Researcher: The target is a CARD domain-containing protein from Cyprinodontiformes, and the site is awkward. Its helices mix greasy residues (Ile7, Phe11, Ile71, Phe74) with acids (Glu10, Asp30, Glu72) and bases (Arg6, Arg14, Lys80). A binder has to bury the first group without stranding a charge against the other two. The binder is a nanobody, numbered sequentially along its chain.

Target sequence: MDELQRIRPEFVERMSPEMLNQLLDGLEADGVFNSLEKEAILERNQTTADKARNLIDDVKKKGEKACIKMIEQFHIGYTKRATRENPDSA
Starting nanobody: QVQLQESGGGLVQAGGSLRLSCATSTHLSNIALMAWFRQAPGKEREFVAVLLLKYGRTDYANSVKNRFTISRDNAKNTVYLQMNSLKPEDTAVYYCAALLLNGRYDPFAKIKNWGQGTQVTVSS

Structure prediction before any mutation:
Amino acid sequence: MDELQRIRPEFVERMSPEMLNQLLDGLEADGVFNSLEKEAILERNQTTADKARNLIDDVKKKGEKACIKMIEQFHIGYTKRATRENPDSA
Amino acid sequence: QVQLQESGGGLVQAGGSLRLSCATSTHLSNIALMAWFRQAPGKEREFVAVLLLKYGRTDYANSVKNRFTISRDNAKNTVYLQMNSLKPEDTAVYYCAALLLNGRYDPFAKIKNWGQGTQVTVSS
């Protein structure tokens, strides 16, 4: 999907191991990946950046519905982490 | 910039229900997501629920799953949190928050729009 390709460089650069794991768990729960596909991303790549590259590229191969689910899971995960910051101090 | 106003808080006995409202100063079509957070005295603010407005997708904290429901009313520019089977541990100030649409997805955007909060107190 064009949106995922547009954000790919920043997605790869800014991904943390915590965000990656949460995203993979969410995509598995949504049926985008099965457990073997999730394990392949985690086991076959050494760095978080390589895991992120393979994750976004594999989602794109699965079609538009998978891409929408990834964008949704991304926003959900980032929203959940907002509780760790003080919004009134900004 | 958007204004968010929570309402509907109060005192309720355990097992009871409340519905919180979050009225916005803009049409909901201008908002990417709406979320509810809560903060009990002496604790960090924690996530409760989120509604992704484009596709209608929701998610919940595990502690409130199957008891709380987030919903919307586009005509009133309002998002709701229906809270059922309330427990004393649900006692907190509840805040609504919004991430505005600004033309492009930013997967790392901070949520900057917060309401003032509404108190929910659940007695045993």
């Amino acid at each position: 999907m064009d949106e995922l390709q547009r954000i790919r460089p920043e997605f790869v650069e800014r991904m943390s191991p915590e965000m990656l794991n949460q995203l993979l768990d969410g995509l598995e729960a949504d049926g985008v990946f099965n457990s073997l596909e999730k394990e392949a991303i985690l086991e076959r790549n050494q760095t978080t950046a390589d895991k992120a590259r393979n994750l976004i590229d594999d989602v794109k191969k699965k079609g538009e519905k998978a891409c929408i689910k990834m964008i949704e899971q991304f926003h959900i995960g980032y929203t959940k982490r907002a509780t760790r910051e003080n919004p009134d101090s900004a | 910039q958007v204004q968010l106003q929570e309402s509907g808080g109060g005192l309720v006995q355990a097992g009871g229900s409340l519905r919180l409202s979050c009225a916005t100063s803009t049409h909901l079509s201008n908002i990417a997501l709406m979320a509810w957070f809560r903060q009990a005295p002496g604790k960090e603010r924690e996530f409760v629920a989120v509604l992704l407005l484009k596709y209608g997708r929701t998610d919940y904290a595990n502690s409130v799953k199957n008891r709380f429901t987030i919903s919307r009313d586009n005509a009133k520019n309002t998002v709701y949190l229906q809270m059922n089977s309330l427990k004393p541990e649900d006692t907190a100030v509840y805040y609504c928050a919004a991430l505005l649409l600004n033309g492009r997805y930013d997967p790392f955007a901070k949520i900057k729009n917060w309401g003032q909060g509404t108190q929910v107190t659940v007695s045993s």

Modeller: Nothing here was tested at the bench; the structures and all effects on binding are a model's predictions. The starting nanobody is the first working design.

Researcher: Begin in CDR2, with histidine in place of Arg57. The arginine forms salt bridges with the target's Asp30 and Glu72 and packs against Glu72 and Ile76.

Modeller: This design is less likely to bind, by the model, so Arg57 stays. His57 still packs against Glu72 and Ile76, but both salt bridges are gone. Histidine is mostly uncharged at neutral pH, which probably makes it a poor partner for two acids.

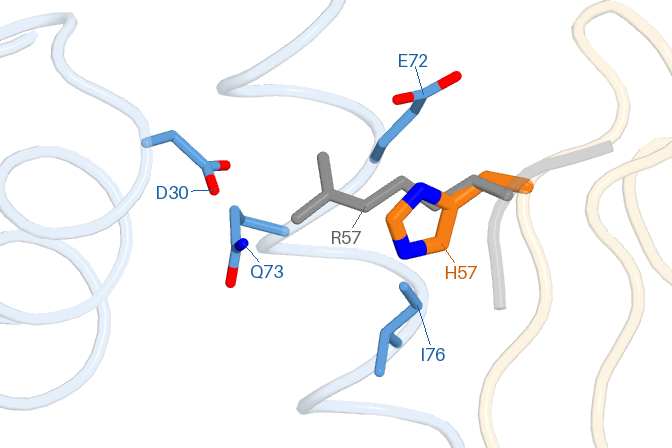
Close-up of histidine in place of Arg57, old side chain gray, new one orange, with the target's Asp30, Glu72, Gln73 and Ile76 in blue. Throughout, dashed lines are the polar contacts of just the one model drawn; a bond that most other predictions lack is treated as absent in the text.

Researcher: Now a pair: methionine in place of Tyr55 in CDR2, and glycine in place of Pro107 in CDR3. Tyr55 packs on the target's Ile68 and Glu72, Pro107 on Ile7 and Phe74.

Modeller: Predicted affinity is essentially unchanged, and the working design stays as it was. Met55 keeps both of the tyrosine's contacts, while Gly107, with no side chain to offer, only grazes Phe74, His75 and Tyr78. The two substitutions came together, so their separate effects remain unknown.

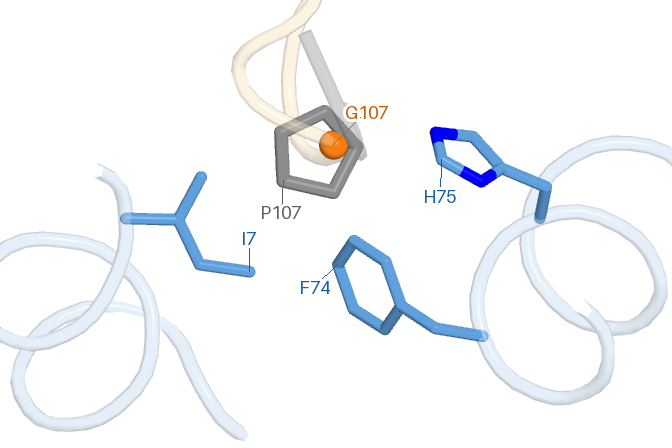
Close-up of glycine in place of Pro107, near the target's Ile7, Phe74 and His75.

Researcher: Back to Arg57, with its two acidic partners. What about methionine there, long but uncharged?

Modeller: It is inferior by the score, and arginine is kept. Met57 packs on Glu72 alone. Over in CDR3, Arg104 loses its packing on the target's Arg6, and the backbone of Tyr105 loses its hydrogen bond to that same residue. Length without charge seems not to be enough beside Asp30 and Glu72.

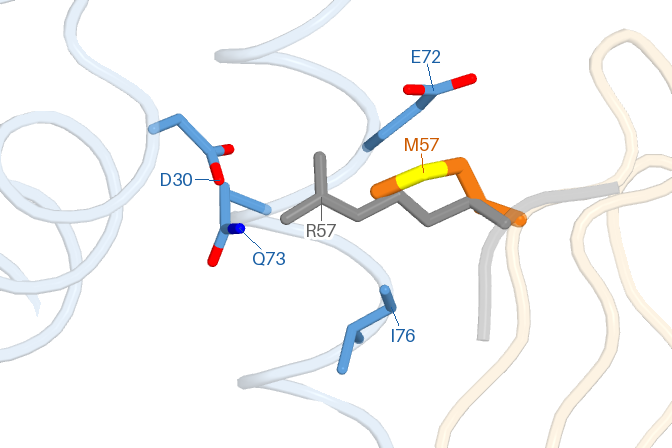
Close-up of methionine in place of Arg57, with the target's Asp30, Glu72, Gln73 and Ile76.

Researcher: Next, tryptophan in place of Asp59 in CDR2, together with tyrosine in place of Phe108 in CDR3. Asp59 packs on the target's Ile76 and Lys80 and forms a salt bridge with the lysine. Phe108 sits among Glu10, Phe11, Arg14, Met19 and Phe74.

Modeller: The model sees no real difference, so neither is carried forward. Trp59 keeps Ile76 but loses the salt bridge. Tyr108 holds most of the phenylalanine's packing, adds Tyr78, and its side chain hydrogen-bonds to the backbone of Phe11 and Met15. The gain at one position may offset the loss at the other.

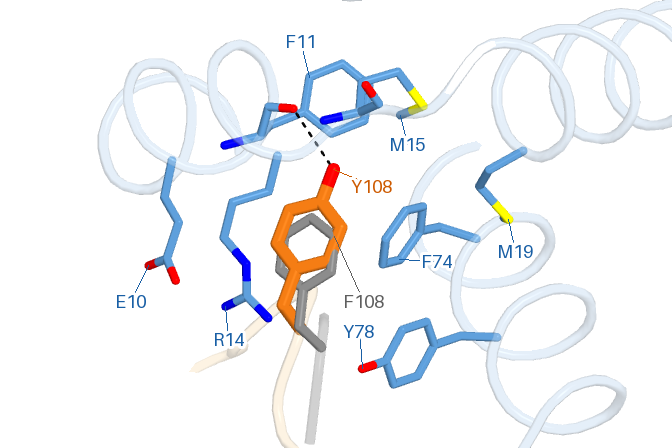
Close-up of tyrosine in place of Phe108, with the target's Glu10, Phe11, Arg14, Met15, Met19, Phe74 and Tyr78.

Researcher: Two CDR2 substitutions at once: tryptophan in place of Tyr55, which packs on Ile68 and Glu72, and leucine in place of Arg57, which pairs with Asp30 and Glu72.

Modeller: This design is predicted to destabilize the complex severely, and it is dropped. The model cannot place it reliably, so there are no new contacts to interpret. Losing the charge at 57 fits the earlier results there, but the share due to Trp55 is unknown.

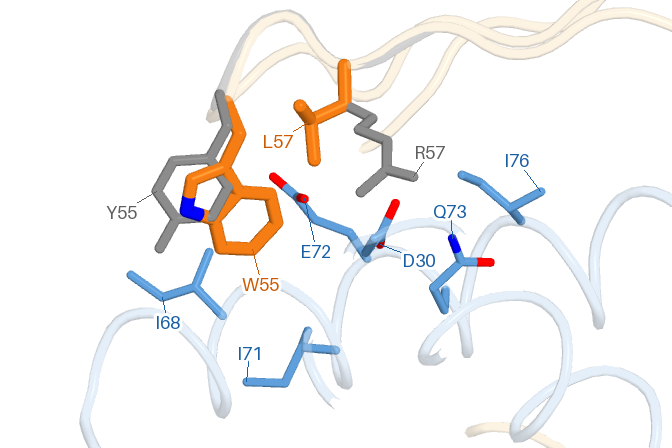
Close-up of leucine in place of Arg57 and tryptophan in place of Tyr55, laid onto the earlier design's pose, near the target's Asp30, Ile68, Glu72 and Ile76.

Researcher: In CDR3, take phenylalanine in place of Arg104 and lysine in place of Phe108. Arg104 packs on the target's Arg6, like charge against like. Phe108 has its broad contact with Glu10, Phe11, Arg14, Met19 and Phe74.

Modeller: Together they are more likely to bind, by the model, and both enter the working design. The binder shifts on the surface. Phe104 packs on Ile68, Ile71, Glu72 and His75, and its backbone hydrogen-bonds to His75. Lys108 gives up most of the greasy contact for a salt bridge with Glu10. Better-matched charges may explain the gain, though the pair leaves the credit unassigned.

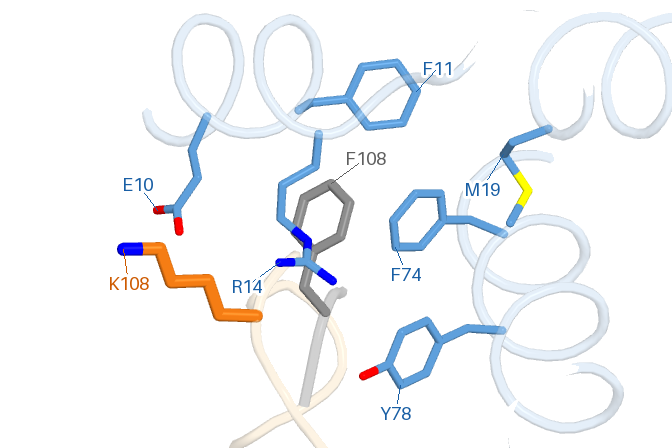
Close-up of lysine in place of Phe108, with the target's Glu10, Phe11, Arg14, Met19, Phe74 and Tyr78.

Researcher: Does the kind of positive charge matter? Try arginine in place of Lys108, which packs on and pairs with Glu10.

Modeller: Predicted affinity barely moves, and lysine stays. Arg108 makes the same packing and the same salt bridge with Glu10. Either basic side chain seems able to serve this acid.

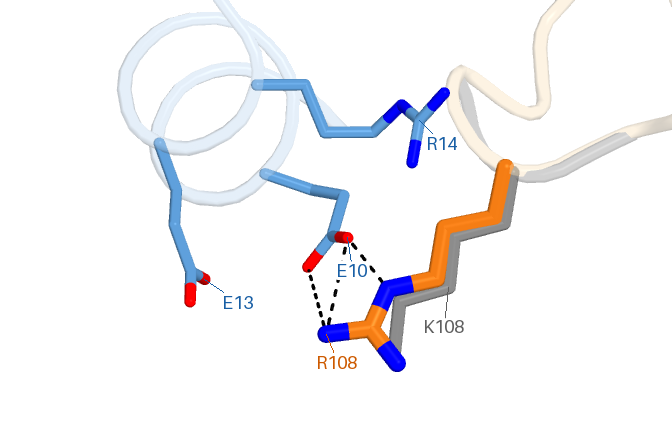
Close-up of arginine in place of Lys108, with the target's Glu10, Glu13 and Arg14.

Researcher: Then arginine in place of Tyr55, which now packs on Lys65 and Ile68, along with glycine in place of Asp106, a CDR3 acid lying close to the target's Glu10.

Modeller: By the score, this design is level with the working design, which stands. Arg55 packs on Ile68 and Glu72 and forms a salt bridge with Glu72; the backbone of Gly106 hydrogen-bonds to Arg14. The pose also shifts, and Leu99 and Lys54 lose contacts, which may cancel the new ones.

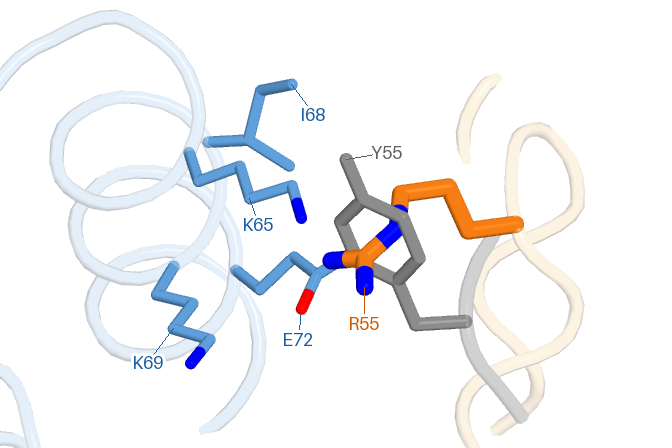
Close-up of arginine in place of Tyr55, with the target's Lys65, Ile68, Lys69 and Glu72.

Researcher: Consider two conservative CDR3 substitutions: phenylalanine in place of Tyr105, which packs on Glu3, Leu4 and Ile71, and leucine in place of Ile111, which packs on Thr79.

Modeller: The pair is neither better nor worse in the prediction, and it is not adopted. Phe105 packs on Met1, Glu3, Ile68 and Ile71, while Leu111 scarcely reaches Thr79. Size and greasiness change little at either position, in keeping with the flat result.

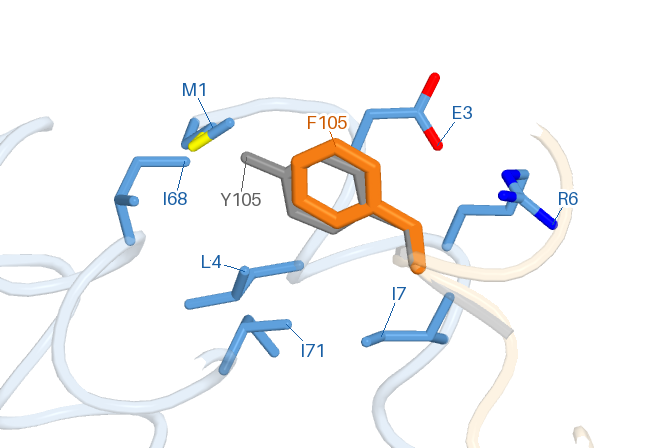
Close-up of phenylalanine in place of Tyr105, with the target's Met1, Glu3, Leu4, Arg6, Ile7, Ile68 and Ile71.

Researcher: What of aspartate in place of Tyr55, on Lys65 and Ile68, with alanine in place of Leu99, a CDR3 residue packing on His75?

Modeller: It is far less likely to bind, by the model, and the working design is unchanged. No trustworthy pose emerges, so the contacts cannot say why. Both substitutions remove hydrophobic bulk, which may contribute, but nothing separates the two.

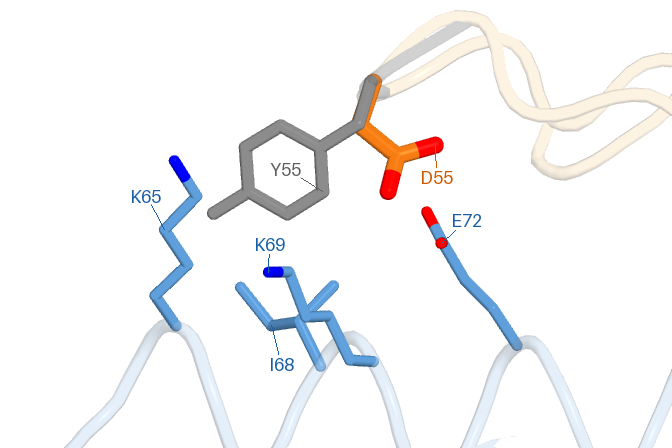
Close-up of aspartate in place of Tyr55, laid onto the earlier design's pose, near the target's Lys65, Ile68, Lys69 and Glu72.

Researcher: Now glycine in place of Phe104, the residue packing on Ile68, Ile71, Glu72 and His75, with its backbone hydrogen-bonded to His75.

Modeller: This single substitution is superior by the score, and Gly104 joins the working design. That is surprising, because Gly104 itself only brushes Arg6. Elsewhere, Val50 gains Thr79, Leu52 gains His75 and Arg57 gains packing on Glu72, though some framework contacts disappear. Glycine's small size may let the rest of the binder settle better, but the contacts do not prove it.

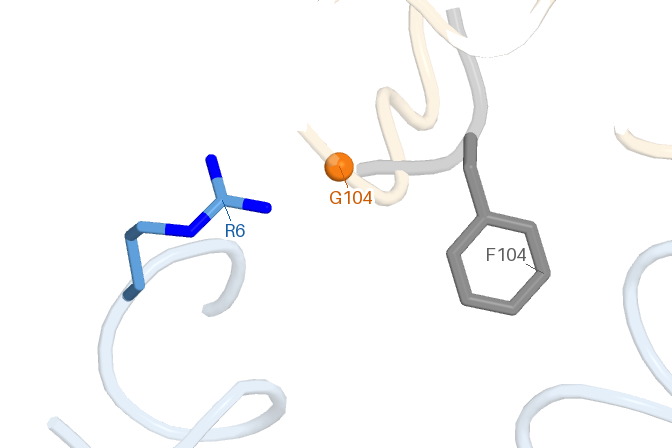
Close-up of glycine in place of Phe104, the old binder laid onto the new pose, with the target's Arg6.

Researcher: With Gly104 in place, try phenylalanine for Tyr105 again, now alongside leucine in place of Pro107. Tyr105 packs on Glu3, Ile71 and His75, its backbone hydrogen-bonded to Arg6. Pro107 packs on Ile7, Glu10 and Phe74.

Modeller: Predicted affinity is higher, and both substitutions are carried forward. Phe105 packs on Glu3, Leu4, Ile7, Ile71, Phe74 and His75, and its backbone hydrogen-bonds to Glu3 and Arg6. Leu107 keeps the proline's contacts and adds Phe11. More nonpolar surface against a greasy patch is the likely reason, though the pair cannot be split.

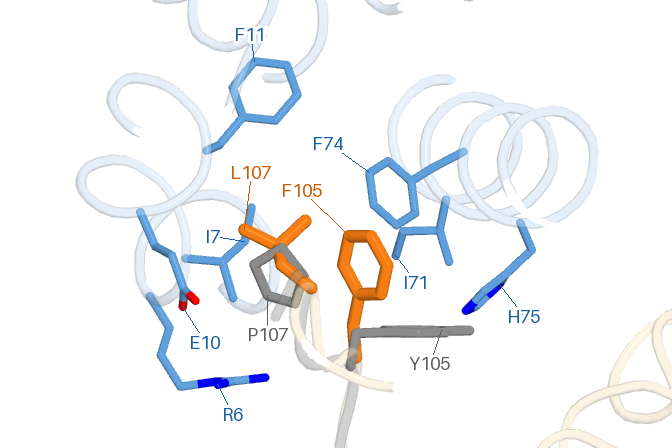
Close-up of phenylalanine in place of Tyr105 and leucine in place of Pro107, with the target's Arg6, Ile7, Glu10, Phe11, Ile71, Phe74 and His75.

Researcher: Next, glutamate in place of Leu33 in CDR1, which packs on His75, plus leucine in place of Arg57, still bridging Asp30 and Glu72.

Modeller: The pair is predicted to destabilize the complex strongly, and it is rejected. Again the model finds no dependable placement. Leu57 cannot pair with the two acids, which probably hurts; how much Glu33 adds is unresolved.

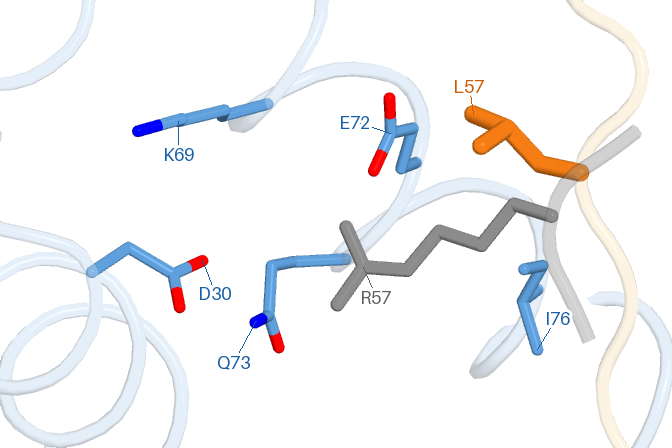
Close-up of leucine in place of Arg57, with the target's Asp30, Lys69, Glu72, Gln73 and Ile76.

Researcher: In CDR3, phenylalanine in place of Lys108, the partner of Glu10, and proline in place of Lys110, which packs on Tyr78 but lies near the like-charged Arg14.

Modeller: It is much inferior by the score, so both lysines remain. Phe108 packs on Arg14, Met19 and Phe74, and Pro110 on Pro87. Meanwhile Phe105 loses its packing and backbone hydrogen bond at Glu3. The lost salt bridge with Glu10 may matter, but this pair cannot show which substitution does the harm.

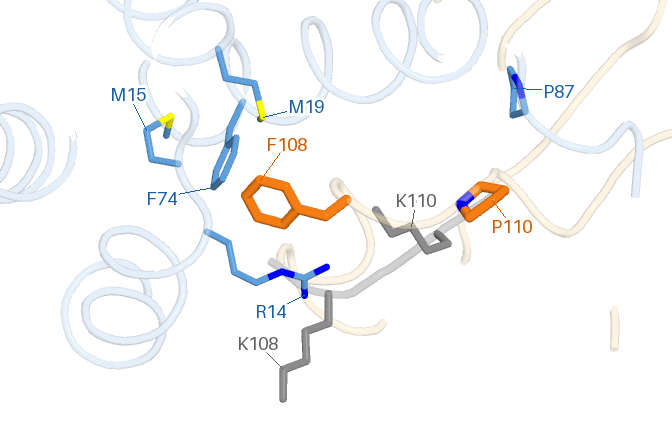
Close-up of phenylalanine in place of Lys108 and proline in place of Lys110, the old binder laid onto the new pose, with the target's Arg14, Met15, Met19, Phe74 and Pro87.

Researcher: Two more in CDR2: threonine in place of Val50, which packs on Thr79, and tyrosine in place of Asp59, which packs on Ile76 and bridges to Lys80.

Modeller: Predicted affinity is far lower, and the working design holds. Thr50 still meets Thr79, and Tyr59 packs on both Ile76 and Lys80, but the salt bridge is lost. That loss may contribute, yet Trp59 also gave it up, in a pair with no net change, so the contacts leave the size of this drop unexplained.

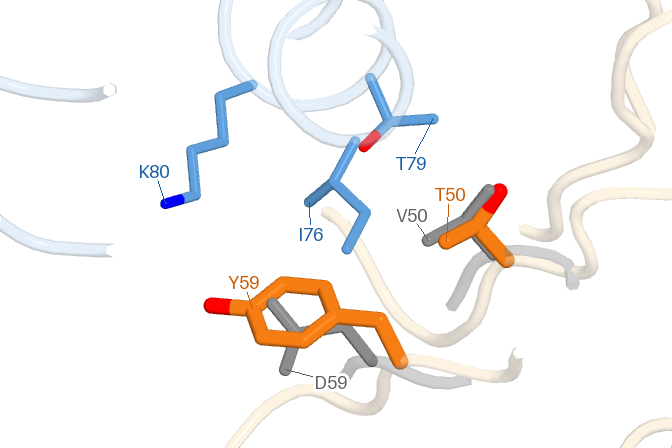
Close-up of tyrosine in place of Asp59 and threonine in place of Val50, with the target's Ile76, Thr79 and Lys80.

Researcher: And phenylalanine in place of Lys108 alone, with Lys110 left intact and the salt bridge to Glu10 at stake?

Modeller: On its own it is still far less likely to bind, by the model, and Lys108 is kept. Phe108 regains broad packing on Glu10, Phe11, Arg14, Met19 and Phe74, and its backbone hydrogen-bonds to Tyr78. Yet the salt bridge is gone, and Phe105 loses its backbone bond to Glu3. In this version of the binder, the charge appears worth more than the greasy contact.

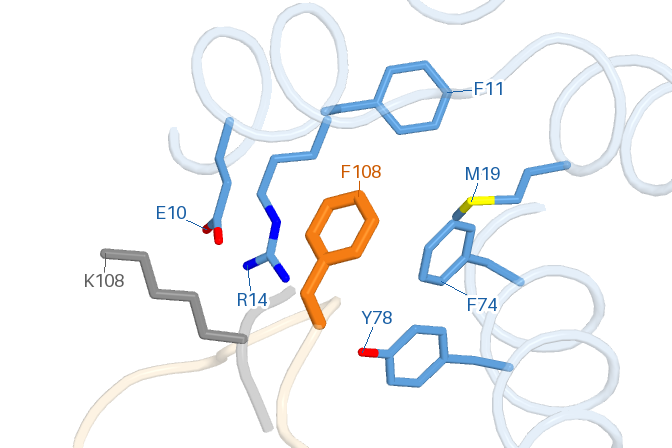
Close-up of phenylalanine in place of Lys108, with the target's Glu10, Phe11, Arg14, Met19, Phe74 and Tyr78.

Researcher: So which design comes out best overall?

Modeller: The one carrying Gly104, Phe105, Leu107 and Lys108. By the model, it is much more likely to bind than the starting nanobody.

Best design: QVQLQESGGGLVQAGGSLRLSCATSTHLSNIALMAWFRQAPGKEREFVAVLLLKYGRTDYANSVKNRFTISRDNAKNTVYLQMNSLKPEDTAVYYCAALLLNGGFDLKAKIKNWGQGTQVTVSS

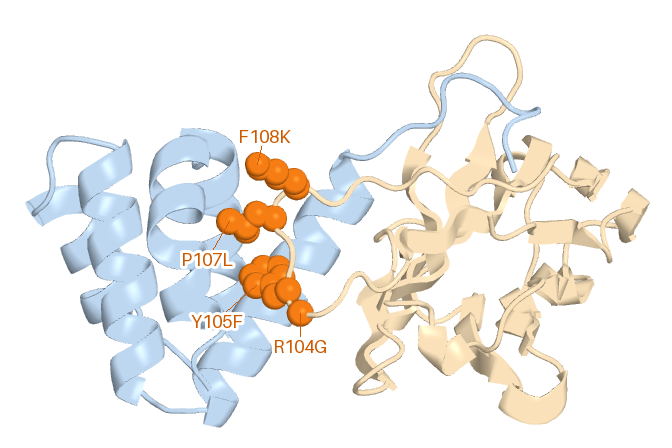
The whole complex, target pale blue and binder pale orange, with the side chains that differ from the start as orange spheres.

Researcher: What does this target want from a binder?

Modeller: The predictions favor matched charge at two places. Position 57 wants arginine, facing Asp30 and Glu72: histidine and methionine each do worse alone, and leucine appears only in pairs that fail badly. Position 108 wants a basic residue facing Glu10; lysine and arginine are equivalent, while phenylalanine is a poor replacement once the rest of CDR3 has changed.

Between them, 105 and 107 favor nonpolar side chains against Ile7, Phe11, Ile71 and Phe74. That rests on a pair, and Phe105 brought no gain in an earlier one. Position 104 favors glycine over phenylalanine, for reasons the contacts leave open.

Elsewhere the lessons are softer. Position 55 tolerates methionine or arginine in neutral pairs, while aspartate and tryptophan occur only in failing ones. Asp59 is a sensible residue to keep opposite Lys80, though the evidence is mixed. Leu33, resting on His75, is best left nonpolar until glutamate is tried there alone. Above all, the predictions advise against trading a salt bridge at 57 or 108 for greasy contact.